# A nanobody against macaque non-secretory ribonuclease

The surface this nanobody covers on non-secretory ribonuclease from Macaca fascicularis runs from a helix near the N-terminus, across the loop that follows it, to another loop and helix bordered by strands. It mixes hydrophobic patches with polar and charged groups, and the nanobody meets it with CDR2, CDR3 and part of its framework.

Target sequence: KPGQFTWAQWFEIQHINMTSGQCTNAMQVINNYQRRCKNQNTFLLTTFADVVHVCGNPSMPCPSNTSLNNCHHSGVQVPLIHCNLTTPSRRISNCRYTQTTANKYYIVACNNSDPVRDPPQYPVVPVHLDRII

Starting nanobody: EVQVVESGGGLVQPGGSLRLSCAASGFTSTPITGHIAWYRQAPGNQHERVAIIAGWGETFYPDSVKGRFTISRDNAKNTGYLQMNSLKSEDTAVYYCARSVAIRGLGLGREYWGQGTQVTVSS

Structure prediction before any mutation:
């Protein structure tokens, strides 16, 4: 995670704010911040407020690490675009991705927001996209 | 500051049609390029997204409205539209529009919501 962002801002960049309908273009934003080409990434075609609402659903163990219990199931399917790296490169601008569109449930991990840097209306925010199912 | 205003709600008989508009104002320099989404909420129900159009134009609908509702956008006017056909009593709800606006082009955005417009379908 780039140090200039909160975890919720980084979640938005990676998973909400898809800047192009083409993964090769949209992934450049993420890859430039990370200074490497991410292998896979999912963009949820939904609103940040909708994902914040999912943080209010019953908590569950996180599939990726069952010792953590701060995950929440979306309860509904959302359209999403999954980006997969097909052409890796040392030059970030040369990385190429394929994309697939699906309609699936998701599981997010949520934490308390940063009281200084995060929007004040959301005391609990998404910080990690744990699973697509 | 950006403001979002819905319009076009009202009372309609079953089988009728309405067209909702979602206008953004207060935009000064850059067109709004994010997604536009329509949500509805009836008393006693969870909110439901009924349409979303991505900034690049791709549209998505849940099965409850697919084939009856059509979302569109006119980026030059900063306005989104929801055409609702073959309306049923179960479509009665307050309809809300959400719009994203990019902040500094950094992959961050703000979401703006309107105050809602009532749609009532009854005979």
């Amino acid at each position: 995670k780039p140090g200039q962002f909160t975890w919720a801002q980084w979640f938005e960049i990676q998973h909400i704010n898809m800047t192009s309908g083409q993964c090769t273009n949209a992934m450049q934003v993420i890859n430039n911040y990370q200074r490497r080409c991410k292998n896979q990434n999912t963009f949820l075609l939904t609103t940040f407020a909708d994902v914040v609402h999912v943080c209010g659903n019953p908590s569950m163990p996180c599939p990726s690490n069952t010792s953590l219990n701060n995950c929440h199931h979306s309860g509904v399917q959302v359209p999403l675009i999954h980006c997969n790296l097909t052409t890796p490169s040392r030059r970030i601008s040369n990385c190429r991705y394929t994309q697939t569109t699906a309609n699936k449930y998701y599981i997010v991990a949520c934490n308390n927001s940063d009281p200084v840097r995060d929007p004040p209306q959301y005391p609990v925010v998404p910080v990690h996209l744990d699973r697509i199912i | 500051e950006v403001q979002v205003v819905e319009s076009g709600g009202g009372l309609v008989q079953p089988g009728g049609s309405l067209r909702l508009s979602c206008a953004a104002s207060g935009f000064t320099s850059t067109p709004i390029t994010g997604h536009i989404a329509w949500y509805r909420q009836a008393p006693g129900n969870q909110h439901e997204r009924v349409a979303i159009i991505a900034g690049w134009g791709e549209t998505f609908y849940p099965d409850s409205v697919k084939g009856r509702f059509t979302i569109s956008r006119d980026n030059a006017k900063n306005t989104g539209y929801l055409q609702m056909n073959s309306l049923k009593s179960e479509d009665t709800a307050v309809y809300y529009c959400a719009r994203s606006v990019a902040i500094r082009g950094l992959g961050l955005g703000r979401e703006y919501w309107g105050q809602g417009t009532q749609v009532t379908v009854s005979s």

Residues are numbered sequentially along each chain, not by an antibody scheme. All structures and binding effects here come from computation, not from measurement. Each trial makes one or more swaps in the baseline, the best design so far, and is compared with it.

## CDR2 near target M18

Trial 1 makes G55S in CDR2, where the glycine has no lasting contact with the target. As a result of the swap, predicted affinity is lost, and the starting design remains the baseline. The serine only grazes target M18, while hydrogen bonds disappear elsewhere, from binder Y39, Q46 and L106 to target D50, H53 and Y33, respectively. The cost may therefore lie in how the whole nanobody sits.

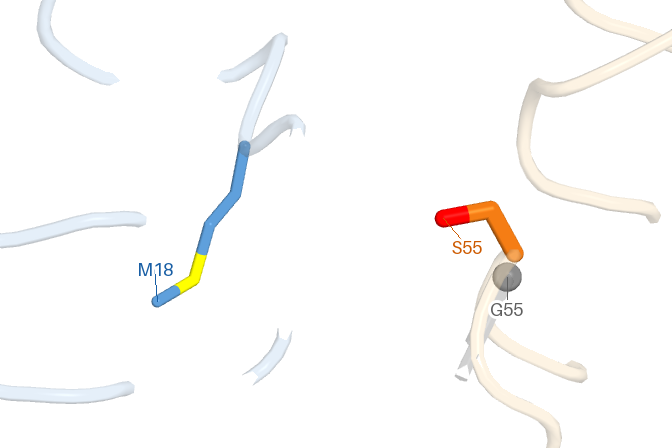
G55S beside target M18, with the old side chain in gray, the new one in orange and target residues in blue. These views use one predicted model apiece and draw its polar contacts as dashes; a bond that most other predictions lack is treated as absent in the text.

## CDR3 along the N-terminal helix and target Y33

Trial 2 makes L106T in CDR3, where the leucine's backbone hydrogen-bonds to target Y33. Taken on its own, the swap appears to favor predicted binding strongly, and it enters the baseline. Threonine makes the same backbone bond, so the contacts do not explain the gain. Its small, polar, beta-branched side chain may better suit the loop's shape or its exposure to water.

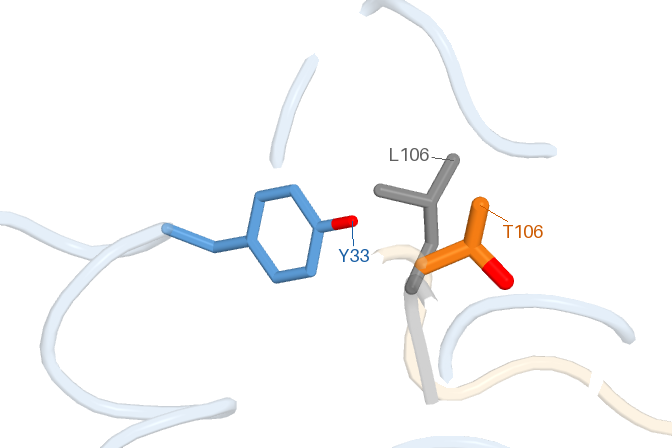
L106T beside target Y33.

Trial 3 combines T106M, G107Q and L108H. In the baseline, the backbones of binder T106 and G107 bond to target Y33 and N17, respectively, and binder L108 rests against target F5, Q9 and I13. Modelled binding with these swaps worsens sharply, and none is kept.

The methionine lets go of target Y33. The glutamine keeps the backbone bond and reaches target T19, while the histidine keeps leucine's neighbors and adds target E12. Losing the threonine, or setting a polar ring against a largely hydrophobic patch, could be responsible, but the trial cannot separate the swaps.

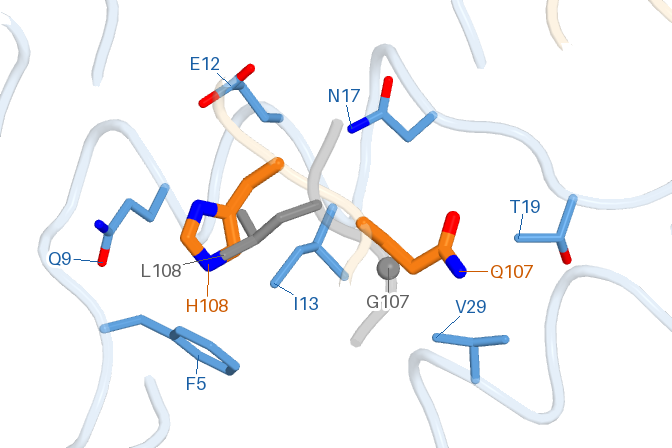
L108H and G107Q among target F5, Q9, E12, I13, N17 and T19.

Trial 4 makes S100R in CDR3, replacing a serine that does not consistently reach the target. As a result, a little predicted affinity is gained, and the arginine joins the baseline. It lies against target E12 and N17, forming a salt bridge with the glutamate and a hydrogen bond with the asparagine. Its length probably lets it reach polar partners too distant for serine.

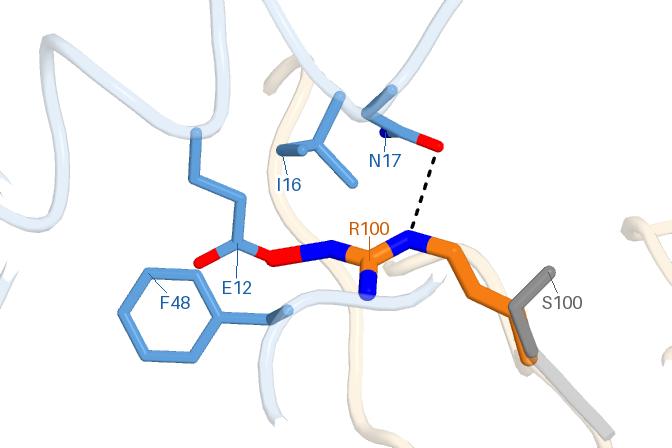
S100R with target E12, I16, N17 and F48.

## CDR2 and CDR3 around the target's N17 to G21 loop

Trial 5 makes G55S on the present baseline, where the glycine again has no regular partner. Taken on its own, the swap appears neutral for predicted binding, and it is not adopted. The serine brushes target M18, and binder I52 and F60 lose touch with target L45 and T101, respectively. Since the same swap is unfavorable in trial 1, its effect seems to depend on the rest of the design.

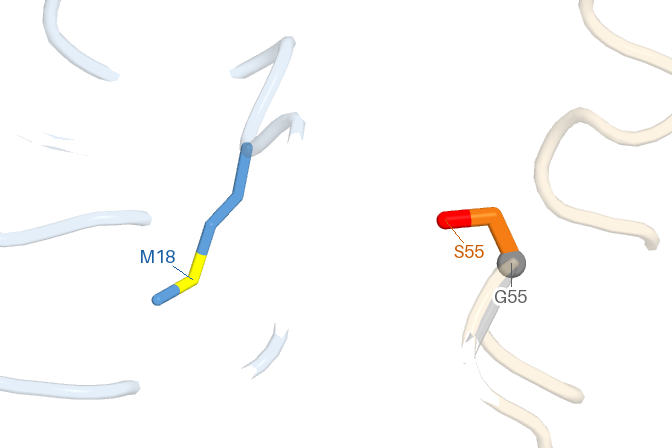
G55S next to target M18.

Trial 6 combines W56F, G107P and L108P. Binder W56 spreads over target M18, S20, G21, L45 and I81. The backbones of binder G107 and L108 bond to target N17, and the leucine also meets target F5, Q9, E12 and I13. Computed binding with this set worsens greatly, so the baseline stands.

The nanobody shifts on the target. Phenylalanine keeps tryptophan's partners except target I81, while the prolines touch target F5 and E12 but make no bonds to N17. Proline has no amide hydrogen and restricts the backbone, making it a plausible cause, though the smaller aromatic ring may contribute.

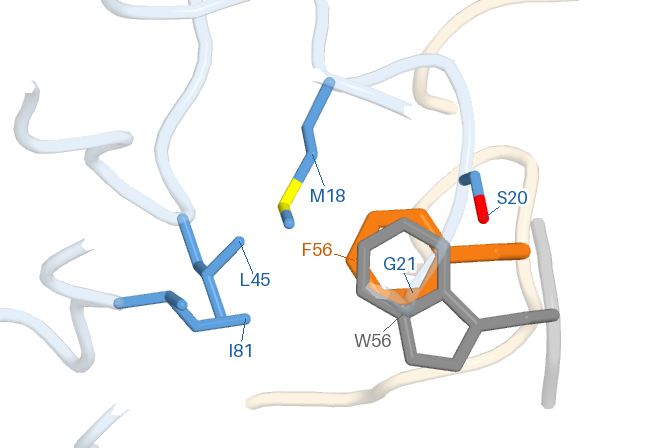
W56F with target M18, S20, G21, L45 and I81.

Trial 7 makes R100Q, replacing the arginine that pairs with target E12 and bonds to target N17. As a result, predicted affinity is neither clearly gained nor lost, and arginine stays. Glutamine keeps the hydrogen bond but gives up the salt bridge, which suggests that the charge contributes little here.

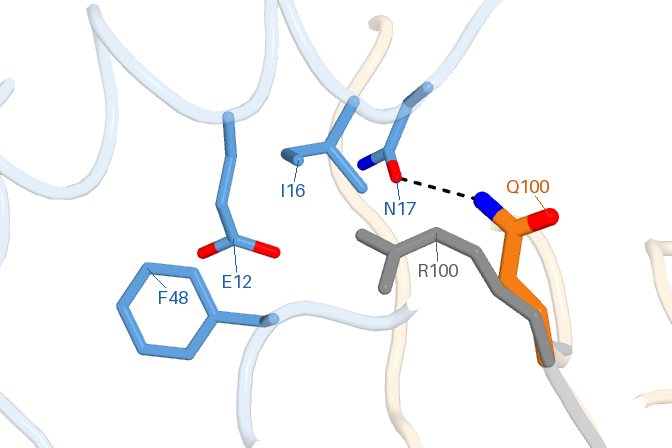
R100Q with target E12, I16, N17 and F48.

Trial 8 combines W56V, R100Q and T106M. The tryptophan covers the patch around target M18 and L45, the arginine engages target E12 and N17, and the threonine's backbone bonds to target Y33. Taken together, the swaps appear to disfavor predicted binding heavily, and they are dropped.

The variant cannot be placed reliably on the target, so its contacts cannot be read. Because R100Q alone is tolerated, suspicion falls on the loss of the broad aromatic ring, the loss of the threonine, or the combination.

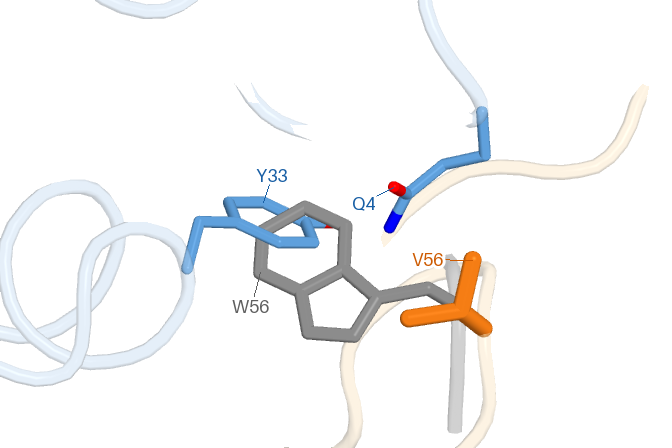
W56V, with the baseline nanobody superimposed on the variant's pose and target Q4 and Y33 drawn.

## The target's L45 to A49 stretch

Trial 9 combines I52T, T106L and E111W. Binder I52 leans on target L45, and binder T106 bonds to target Y33. Binder E111 lies against target T47 and F48 and hydrogen-bonds to the backbone of F48 and A49. Predicted binding with these swaps worsens steeply, leaving the baseline unchanged.

Again, no dependable arrangement of the complex emerges. A carboxylate suits the exposed backbone amides at the start of a helix, and tryptophan cannot fill that role. However, the trial also reverses the favorable L106T and shrinks a hydrophobic side chain, so E111W cannot take the blame alone.

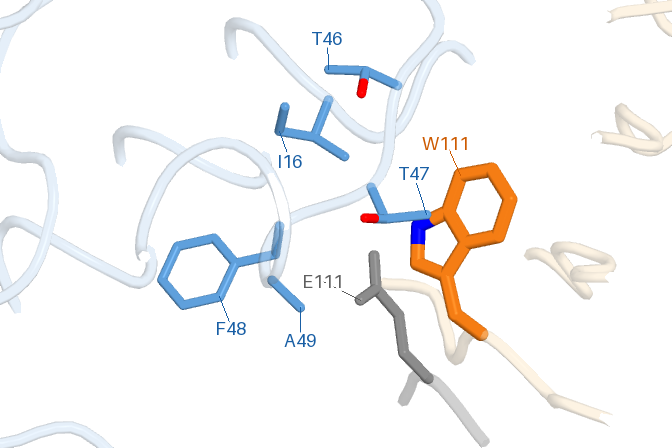
E111W with target I16, T46, T47, F48 and A49.

## CDR1 and CDR3 near target I16 to T19

Trial 10 makes T33P in CDR1, T59A in CDR2 and A102F in CDR3. None of the old residues is in sustained contact with the target. As a result of the swaps, predicted affinity rises slightly, and all three are carried forward.

The phenylalanine lies across target N17, M18 and T19, while the proline and alanine stay off the target. Binder I52 picks up target T46, and binder R100 settles against target I16 while keeping its salt bridge. The new ring is the most visible explanation, but effects of the other swaps on loop shape cannot be excluded.

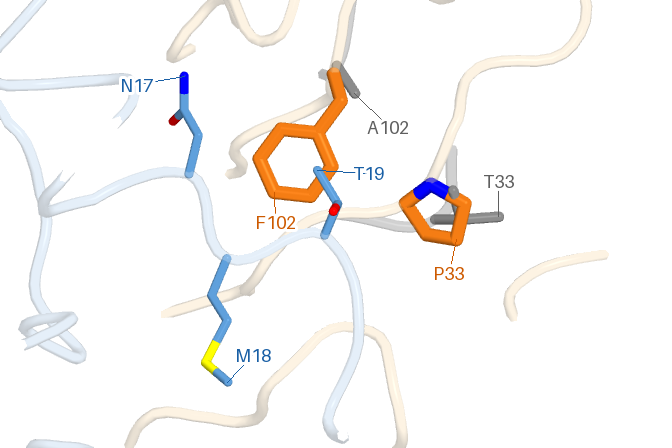
A102F and T33P, shown with target N17, M18 and T19.

Trial 11 makes H35S in CDR1, where the histidine only skims target I16. Taken on its own, the swap appears neutral for modelled binding, and histidine is retained. Serine finds no target partner. Binder Y39 and R49 lose their hydrogen bonds to target T46, and binder R49 its salt bridge to target D50, while binder W56 gains target L45. Those polar links may be worth little, or their loss may be offset.

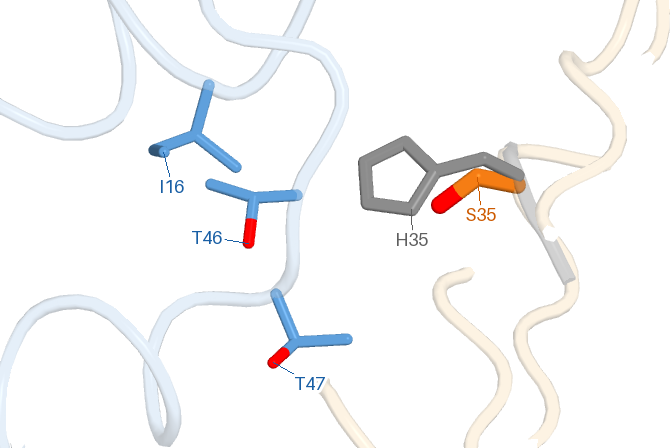
H35S with target I16, T46 and T47.

## The CDRs across the target's N17 and L45 loops

Trial 12 combines I52F, T106M and G109Q. Binder I52 sits against target L45 and T46, binder T106 bonds to target Y33, and binder G109 lies just within reach of target N17. Computed binding with this set worsens greatly, and it is set aside.

Phenylalanine keeps isoleucine's partners, and glutamine bonds to target N17 as binder F102 loses contact with it. Methionine merely grazes target F5 and Y33, without the backbone bond. T106M also figures in the large losses of trials 3 and 8, which makes it a suspect, although it is never tested alone.

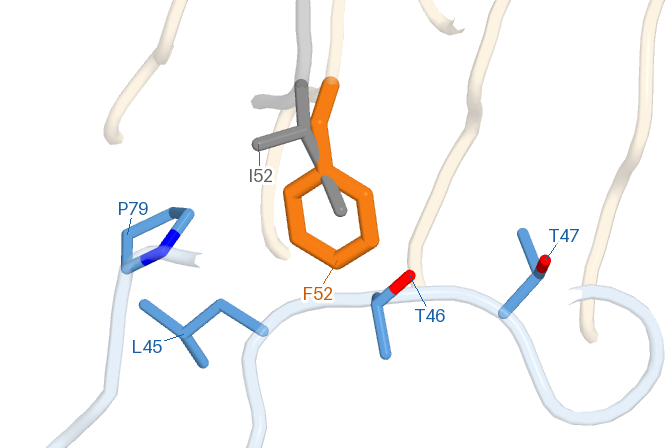
I52F with target L45, T46, T47 and P79.

Trial 13 combines P31I, G55S and F102L. The proline and glycine have no regular target partners, and the phenylalanine covers target N17, M18 and T19. As a result of the swaps, expected affinity is essentially unchanged, and the baseline stays.

Leucine keeps target N17 and T19 but not M18, and the other new residues remain clear of the target. Binder H47 also loses its hold on target D50 and H53. A medium-sized hydrophobic side chain may be enough at binder position 102.

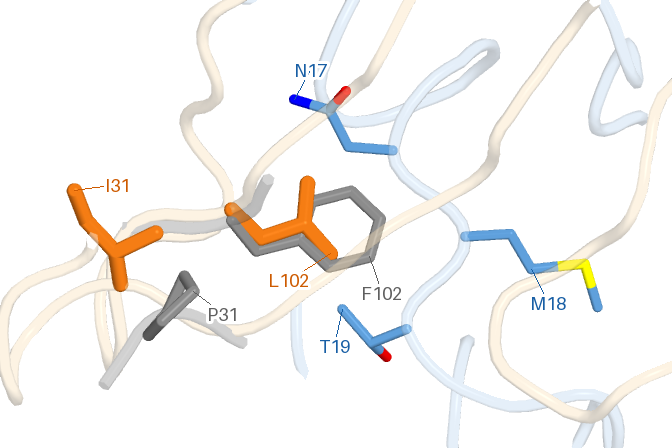
F102L and P31I, shown with target N17, M18 and T19.

Trial 14 combines P31F, I32S and R100Y. The CDR1 residues P31 and I32 make no persistent target contact, while binder R100 pairs with target E12, leans on I16 and bonds to N17. Taken together, the swaps appear to disfavor predicted binding strongly, and none is kept.

The new CDR1 residues stay off the target. Tyrosine touches all of arginine's partners and hydrogen-bonds to target E12 and N17, so the local contacts do not explain the loss. Farther away, binder Y39 loses bonds to target T46 and D50. The rigid ring may alter the fit, or the CDR1 swaps may disturb the nanobody's own packing.

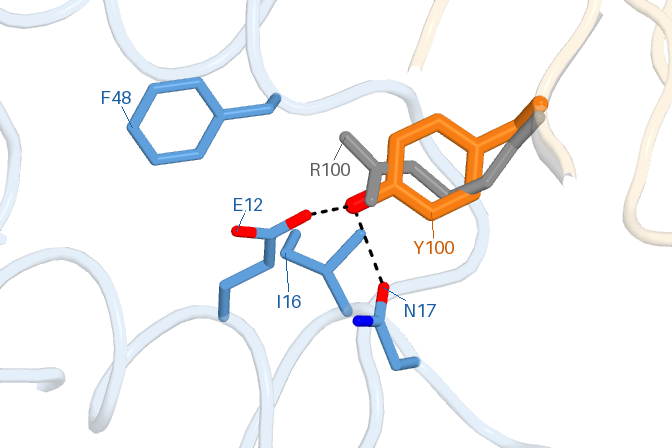
R100Y with target E12, I16, N17 and F48.

## The whole interface

The best design is the one from trial 10. It carries T33P, T59A, S100R, A102F and L106T, and is predicted to bind far better than the start.

Its sequence: EVQVVESGGGLVQPGGSLRLSCAASGFTSTPIPGHIAWYRQAPGNQHERVAIIAGWGEAFYPDSVKGRFTISRDNAKNTGYLQMNSLKSEDTAVYYCARRVFIRGTGLGREYWGQGTQVTVSS

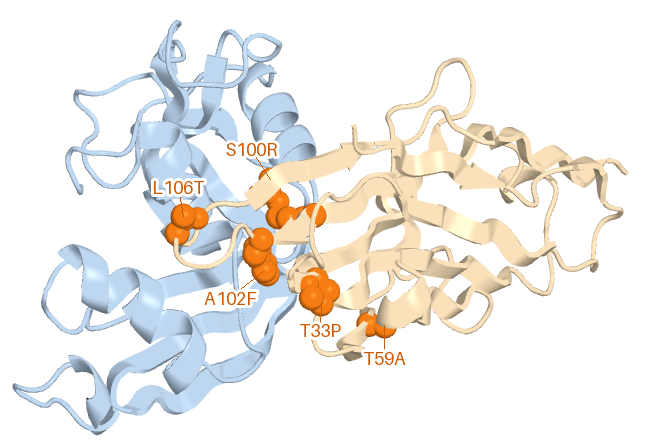
The final complex, with the target in pale blue, the nanobody in pale orange and side chains that differ from the start as orange spheres.

In the binder's CDR3, the predictions most clearly favor threonine at 106, with its backbone bonded to target Y33. They lean more mildly toward a long, flexible polar residue at 100, arginine or glutamine, reaching target N17. A hydrophobic residue at 102, phenylalanine or leucine, also suits the target's N17 to T19 stretch.

The rest of the modelled interface relies on the binder's aromatic W56 and F60 and aliphatic I52 around target M18, L45 and P79. Binder G107 and L108 follow the N-terminal helix and loop, and acidic E111 meets the backbone of target F48 and A49. Framework Y39, H47, R49 and W113 cover target T46 to H53. None of these binder residues is varied alone, so their individual worth is uncertain.

The predictions disfavor combinations that put methionine at binder position 106, prolines at 107 and 108, a smaller side chain at 56 or tryptophan at 111, and serine at 55 brings no benefit. Overall, they favor preserving the CDR3 backbone bonds to target N17 and Y33 over adding side-chain contacts at their expense.